Designing a nanobody against enterobactin synthase component D

The target was enterobactin synthase component D from Bacteroidales, or possibly one domain of it: MPLFATYESPRRAIWQITESSEELFAHFADREKQLPALEKIKTEKRRTEWLAVRLLLKELLGEEAVIAYHPNGAPFLPDHPLSISISHTNGYAAVLLQKDKPAGIDIEYRSDRIQKIRERFLSEAENNAIDPAHTSEHLLIYWCAKETLFKLIPEEEIDFREHLHIHPFPYATTGILSISESRSPHKRTYQLRYEVNEEFVVVWEE

The starting design was a 113-residue nanobody: QVQLVESGGGLVQPGRSLRLSCAASGYTFPIIYMAWYRQAPGKQRELVASIFLHGKATYADSVKGRFTISRDNGKNTVYLQMNSLKPEDTAVYYCNVDDEDYWGQGTQVTVSS

Computed backbone of the complex, before any changes:
Amino acid sequence: MPLFATYESPRRAIWQITESSEELFAHFADREKQLPALEKIKTEKRRTEWLAVRLLLKELLGEEAVIAYHPNGAPFLPDHPLSISISHTNGYAAVLLQKDKPAGIDIEYRSDRIQKIRERFLSEAENNAIDPAHTSEHLLIYWCAKETLFKLIPEEEIDFREHLHIHPFPYATTGILSISESRSPHKRTYQLRYEVNEEFVVVWEE
Amino acid sequence: QVQLVESGGGLVQPGRSLRLSCAASGYTFPIIYMAWYRQAPGKQRELVASIFLHGKATYADSVKGRFTISRDNGKNTVYLQMNSLKPEDTAVYYCNVDDEDYWGQGTQVTVSS
Repeated sequence: MPLFATYESPRRAIWQITESSEELFAHFADREKQLPALEKIKTEKRRTEWLAVRLLLKELLGEEAVIAYHPNGAPFLPDHPLSISISHTNGYAAVLLQKDKPAGIDIEYRSDRIQKIRERFLSEAENNAIDPAHTSEHLLIYWCAKETLFKLIPEEEIDFREHLHIHPFPYATTGILSISESRSPHKRTYQLRYEVNEEFVVVWEE
Repeated sequence: QVQLVESGGGLVQPGRSLRLSCAASGYTFPIIYMAWYRQAPGKQRELVASIFLHGKATYADSVKGRFTISRDNGKNTVYLQMNSLKPEDTAVYYCNVDDEDYWGQGTQVTVSS
């Protein structure tokens, strides 16, 4: 099943990538328009991610649409009055659309590898708040939350340990967390939603 | 099977530049954290520079302002641009991903008159 899930409020969708790039490409109506960009992508893995993202966008909009990129690499929709966020991980791609505010989503495949780098992106206080019964899952929520916030704020010199602060919360497989940033002039606090299942962790701004 | 292949080392005079590359293959997941370490003869391996998936970089004090780390996420490749090289930069340089205890052969950098 290529399309994994679609959601409202905010509009978002997840694709489970099981197809070849040729199979994904066959779903497009205007393949000639897609081909020049697709030919520049060197690996099959990246081609499938690129195509899956465009199919997700087609599903959410009901039509094929163009994704353009700002100089900093952030995506935007030149022909639609919506903000877009894109994330992909091992075997999954996610797209989220927002109206009248920035879009943020991050998806990460479940793995214990995050435990090895926890000191690289968490403060001592944040590390002390990690549930020892669910260490990898809880760390992945923290990582995804910081990646999501990084997409929502325009600052480029962000230190995840110094500038992004997740308020303590007990582990659960779904929930809401609060995260503050100290880098921008506004020094805002954001509410992010998260879900953990057997395959991945996903975090987004509602 | 995962592999780390470092390249770009060589023998150079003080003040010159080198650009190191490291290709990581066999990973089916996005690599969150990539780093360059170096090890001089008789010394411990030390962190030189590191970079997260989103591009945030950190540097050892001894290389700040001279070295620049970057990554190409599409190729799972990390780079180290080394400018204003000094004799004390002489070492074997290794890349590392996600702080795993797995190392390639490294690439020798020698800075001498």

All structures and binding changes here came from a computational model, and none was measured. Residues are numbered sequentially along each chain, without an antibody numbering scheme.

The starting nanobody sat against a helical stretch of the target that carries the basic residues R113, K116 and R120. From CDR3, D98, D99 and E100 formed salt bridges with this stretch, while CDR1's I32 and Y33 lay against the target's I117. In CDR2, F52 rested on the target's R120, F121 and W143, and H54 hydrogen-bonded to its E147. Each design below made substitutions in the nanobody, starting from the best design so far.

1. I32L and E100L were made together. I32 had touched the target's I117 and W143, and E100 had formed salt bridges with R113 and K116. With both substitutions, predicted binding came out stronger than for the start, and they were kept. L32 additionally reached the target's R113, while L100 gave up the salt bridges but still lay against K116. Better nonpolar packing may have outweighed the lost charge pairs, though neither substitution can be credited alone.

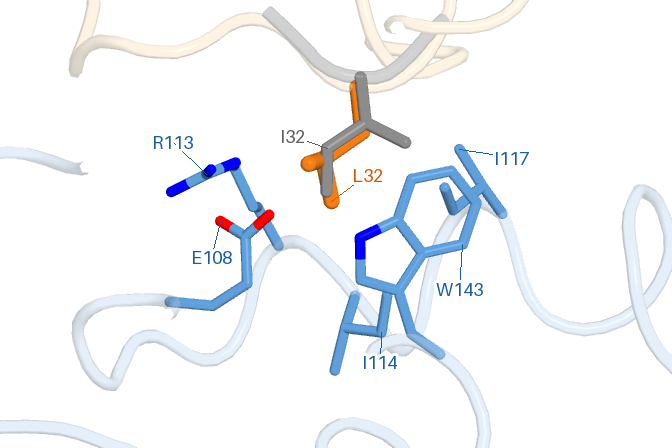
I32L is shown near the target's R113, I117 and W143, with the old side chain in gray, the new one in orange and target residues in blue. In every panel, a dashed line is a polar contact in that particular model; only those that persist from model to model count as bonds in the text.

2. D98Q removed the charge from a CDR3 residue that had paired with the target's R113. Against the best design so far, it likely lost on binding by a wide margin, and D98 stayed. The complex could not be placed with confidence, so losing the salt bridge is only a tentative explanation.

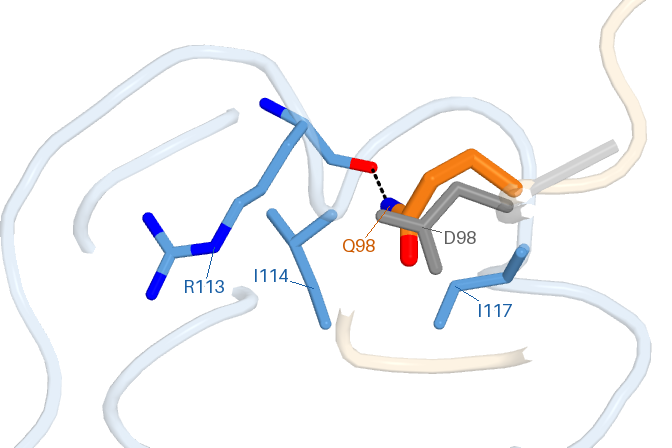
D98Q is shown with the target's R113, I114 and I117.

3. Y27R replaced a CDR1 tyrosine that had leaned on the target's R113. For this variant, binding probably deteriorated, and it was dropped. R27 found no stable partner on the target. The substitution removed a ring that can lie against arginine and brought positive charge toward a basic surface, either of which could have hurt.

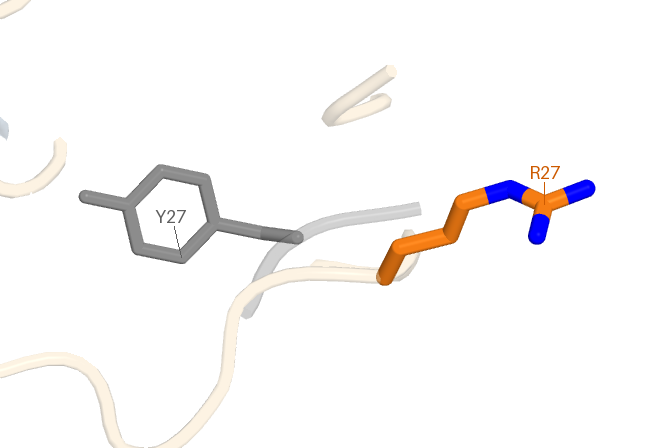
Y27R is shown with the old binder laid onto the new pose and no target residue close enough to draw.

4. L53K changed a CDR2 leucine that had only grazed the target's E108, W143 and E147. The variant's predicted affinity increased, and K53 was carried forward. The lysine formed a salt bridge with the target's E108 and a hydrogen bond to the backbone of H88. Elsewhere, the nanobody's D72 paired with the target's R46. A polar side chain presumably suited the acidic surroundings of position 53 better than leucine did.

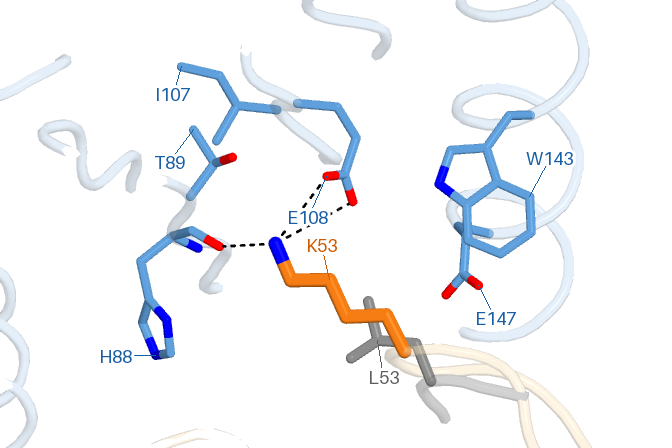
L53K is shown with the target's H88, E108, W143 and E147.

5. L32Y put an aromatic ring where leucine had touched the target's I114, I117 and W143. As far as modelled binding went, it was beneficial, and it was kept. Y32 held those contacts and extended to the target's R113 and L140, suggesting that it covered this largely hydrophobic patch more fully. The gain came despite lost hydrogen bonds from the nanobody's Y37 and K53.

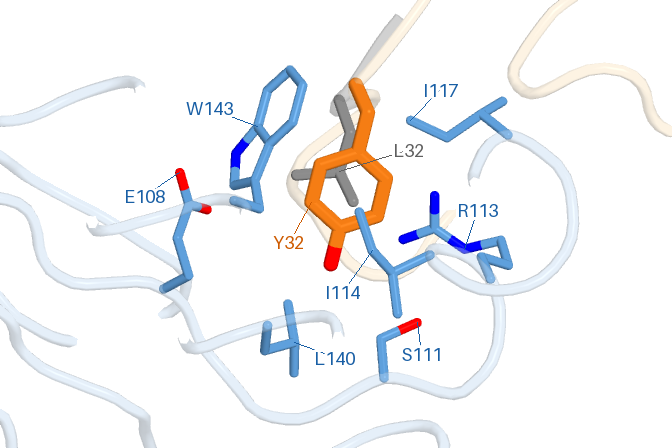
L32Y is shown among the target's R113, I114, I117, L140 and W143.

6. Y33H replaced a tyrosine that had lain against the target's I117 and R120 and hydrogen-bonded to the latter. With histidine, computed binding came out weaker than for the best design so far, so Y33 stayed. H33 touched the same residues but lost the hydrogen bond, probably because it could not match the reach of the tyrosine hydroxyl.

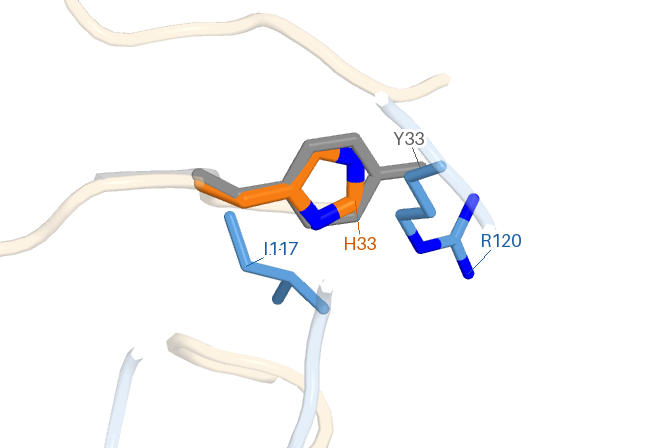
Y33H is shown beside the target's I117 and R120.

7. P30S and Y32L were combined in CDR1. P30 had made a backbone hydrogen bond to the target's R113, and Y32 had covered the patch around I117 and W143. Against the best design so far, the pair likely tied on binding, and it was not adopted. S30 kept the backbone bond and added hydrogen bonds to the target's E108 and R113, while L32 no longer reached I114 or L140. The new polar contacts may have offset the lost packing.

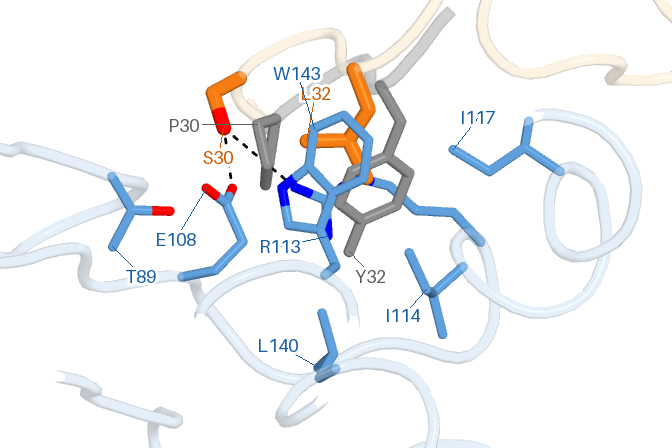
P30S and Y32L are shown with the target's E108, R113, I114, I117, L140 and W143.

8. K56A shortened a CDR2 lysine that had formed a salt bridge with the target's E157. For this variant, binding probably improved, and A56 was kept. The alanine settled against the target's F150 and F160, the nanobody's F52 regained contact with F160, and the hydrogen bonds from Y37 and K53 returned. A small nonpolar group seemingly let the loop seat better on these rings, which may have been worth more than the charge pair.

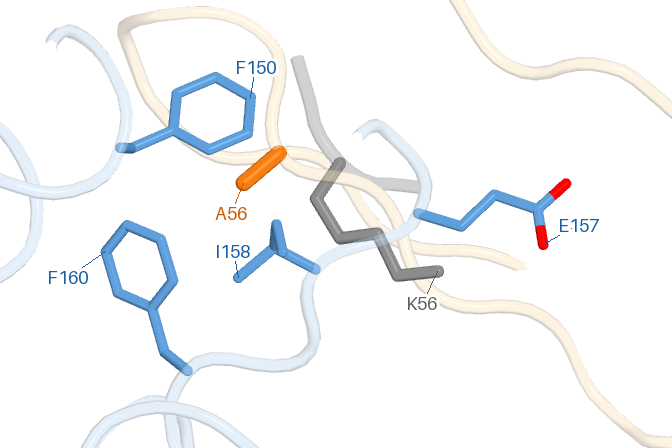
K56A is shown with the target's F150, E157, I158 and F160.

9. F29G was paired with Y32L. F29 had rested on the target's Y109 and R113, and Y32 on R113, I114, I117 and W143. The variant's expected affinity increased, and both substitutions were carried forward. G29 only brushed the target, L32 lost the I114 contact, and the nanobody's K53 lost a salt bridge with the target's D106, so the contacts do not explain the gain. Glycine might have let CDR1 adopt a more comfortable shape, but it was not tested alone.

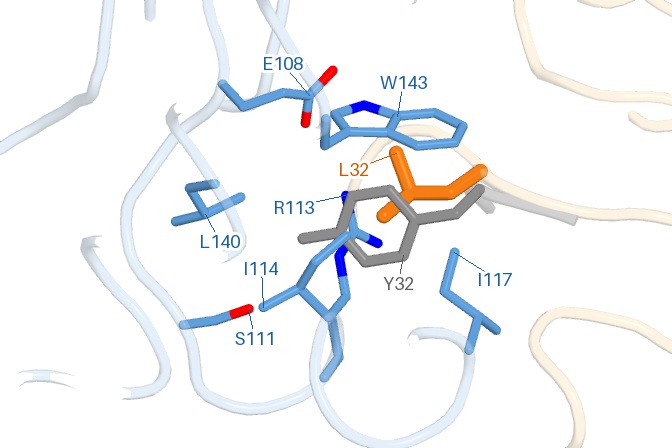
Y32L is shown among the target's R113, I114, I117 and W143.

10. K53Q replaced the lysine that had bonded to the target's E108 and the backbone of H88. In terms of predicted binding it was neutral, and K53 stayed. Q53 lost both interactions but made a backbone hydrogen bond to the target's E147. This suggests that lysine's earlier advantage over leucine owed more to polarity than to positive charge itself.

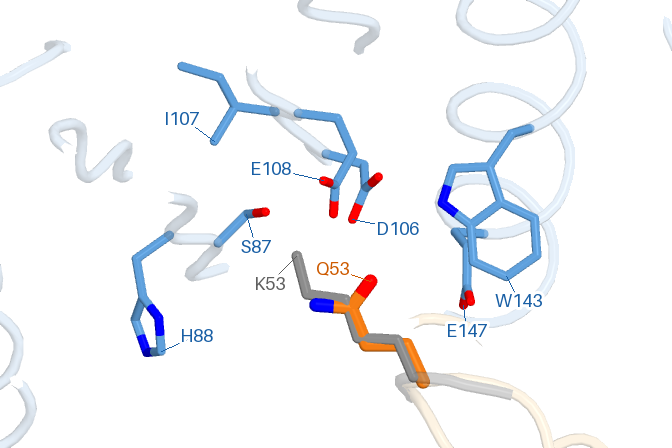
K53Q is shown with the target's H88, D106, E108 and E147.

11. Y33T and A56F came together. Y33 had engaged the target's I117 and R120, and A56 its F150 and F160. With this pair, modelled binding came out far weaker than for the best design so far, and both were discarded. T33 touched only I117, while F56 lay against the target's E157, I158 and D159 instead of the rings. The nanobody's K53 and H54 also lost their hydrogen bonds. A displaced CDR2 and the loss of tyrosine's hold on R120 could both have contributed.

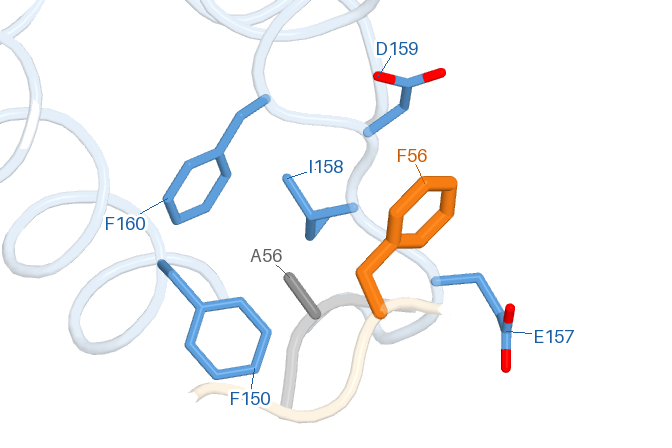
A56F is shown with the target's F150, E157, I158, D159 and F160.

12. A56V modestly enlarged the side chain facing the target's F150 and F160. Against the best design so far, it likely lost on binding, and alanine stayed. Valine touched the same rings, but the nanobody's H54 lost contact with F150. Even this small branched side chain may have been enough to disturb the loop's fit.

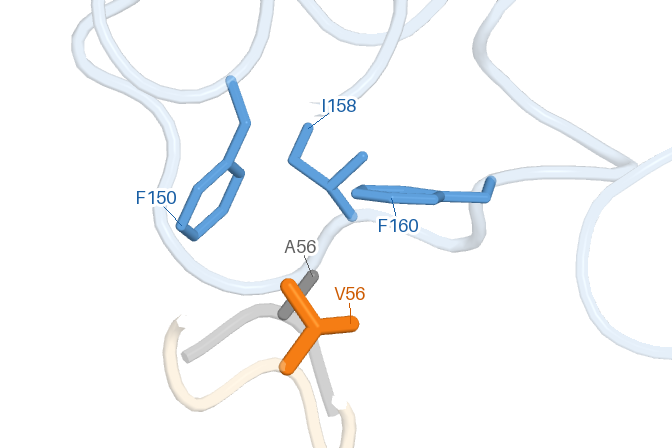
A56V is shown beside the target's F150, I158 and F160.

13. Y33S was combined with the reversion K53L. Y33 had hydrogen-bonded to the target's R120, and K53 had engaged its H88 and E108. Binding of this variant probably deteriorated, and it was set aside. S33 kept only the contact with the target's I117, and L53 merely skimmed the surface. Both losses agreed with earlier results at these positions, although their shares cannot be separated.

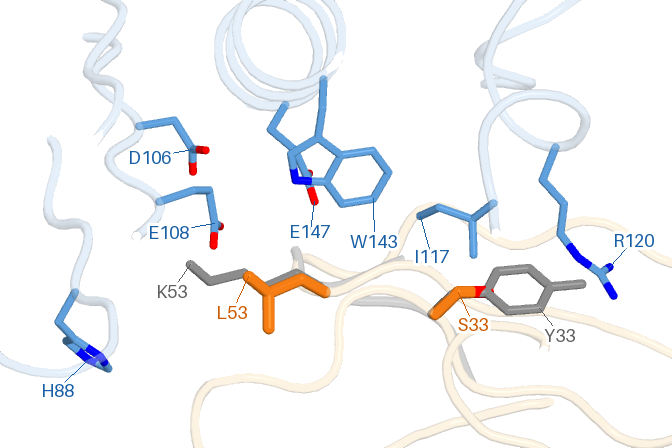
Y33S and K53L are shown with the target's H88, E108, I117, R120, W143 and E147.

14. G29R and A56L enlarged two small residues. G29 had lightly touched the target's N90, Y109 and R113, and A56 had sat on F150 and F160. The variant's computed affinity decreased sharply, and neither substitution was kept. R29 lay against the target's Y109 and R113, bringing like charges together. L56 added contact with the target's I158 but, as with valine, the nanobody's H54 came away from F150. Repulsion and crowding were both plausible causes.

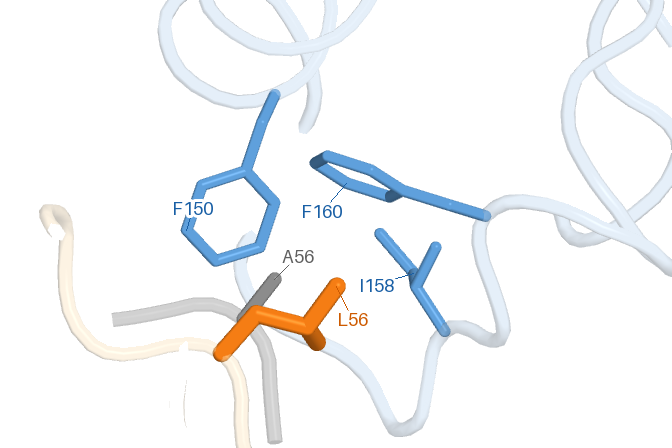
A56L is shown beside the target's F150, I158 and F160.

15. Y27W and D98Q altered residues that had held the target's R113, through a hydrogen bond and a salt bridge respectively. As far as predicted binding went, the pair was neutral, and it was not adopted. W27 only grazed R113, while Q98 hydrogen-bonded to its backbone. Given how poorly D98Q fared in design 2, the need for this charge apparently depended on the rest of the nanobody.

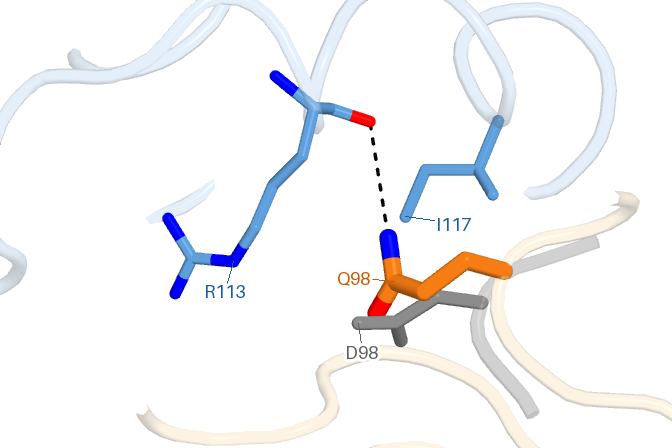
D98Q is shown with the target's R113 and I117.

16. Y27W alone replaced the tyrosine that had hydrogen-bonded to the target's R113. With tryptophan, expected binding came out about equal to the best design so far, and Y27 stayed. W27 again made only light contact, so that hydrogen bond seemed dispensable. It also seems unlikely that a gain from tryptophan had hidden a large D98Q penalty in design 15.

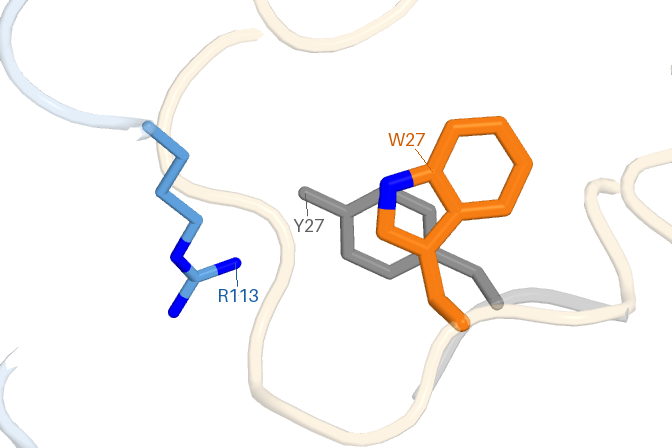
Y27W is shown beside the target's R113.

The best overall was design 9, which carried F29G, I32L, L53K, K56A and E100L. It had a confidently modelled interface and was predicted to bind far better than the start.

Its sequence was: QVQLVESGGGLVQPGRSLRLSCAASGYTGPILYMAWYRQAPGKQRELVASIFKHGAATYADSVKGRFTISRDNGKNTVYLQMNSLKPEDTAVYYCNVDDLDYWGQGTQVTVSS

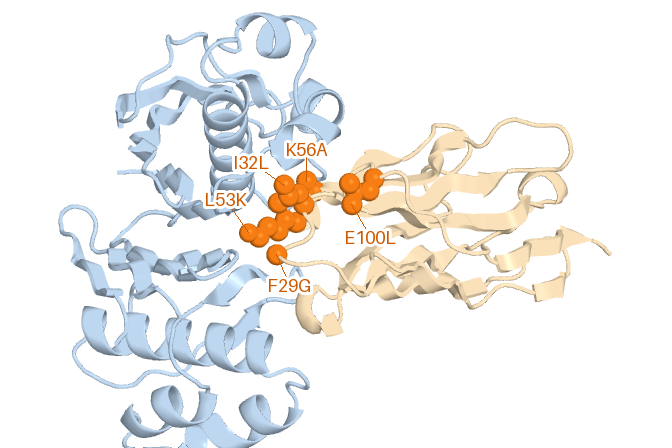
The whole final complex is shown with the target in pale blue, the binder in pale orange and the side chains that differ from the start as orange spheres.

Against the target's basic helical stretch, the predictions favored a mixture of packing and polar contacts. Nanobody position 33 did best as tyrosine, which spanned the target's I117 and R120, with Y37, F52 and D99 also surrounding that arginine. Position 32 suited a sizeable hydrophobic side chain: tyrosine beat leucine as a single substitution, but leucine together with glycine at 29 did better still. Position 27 accepted tyrosine or tryptophan. Not every salt bridge appeared necessary, since leucine served at 100, although aspartate remained the safer choice at 98.

In CDR2, the predictions favored lysine or glutamine at 53, near the target's E108 and E147, and alanine at 56, against its F150 and F160, with the nanobody's H54 left in contact with E147 and F150. They argued against shortening Y33, enlarging A56 or placing arginine near the target's R113, a warning tested alone at nanobody position 27 but only in combination at 29.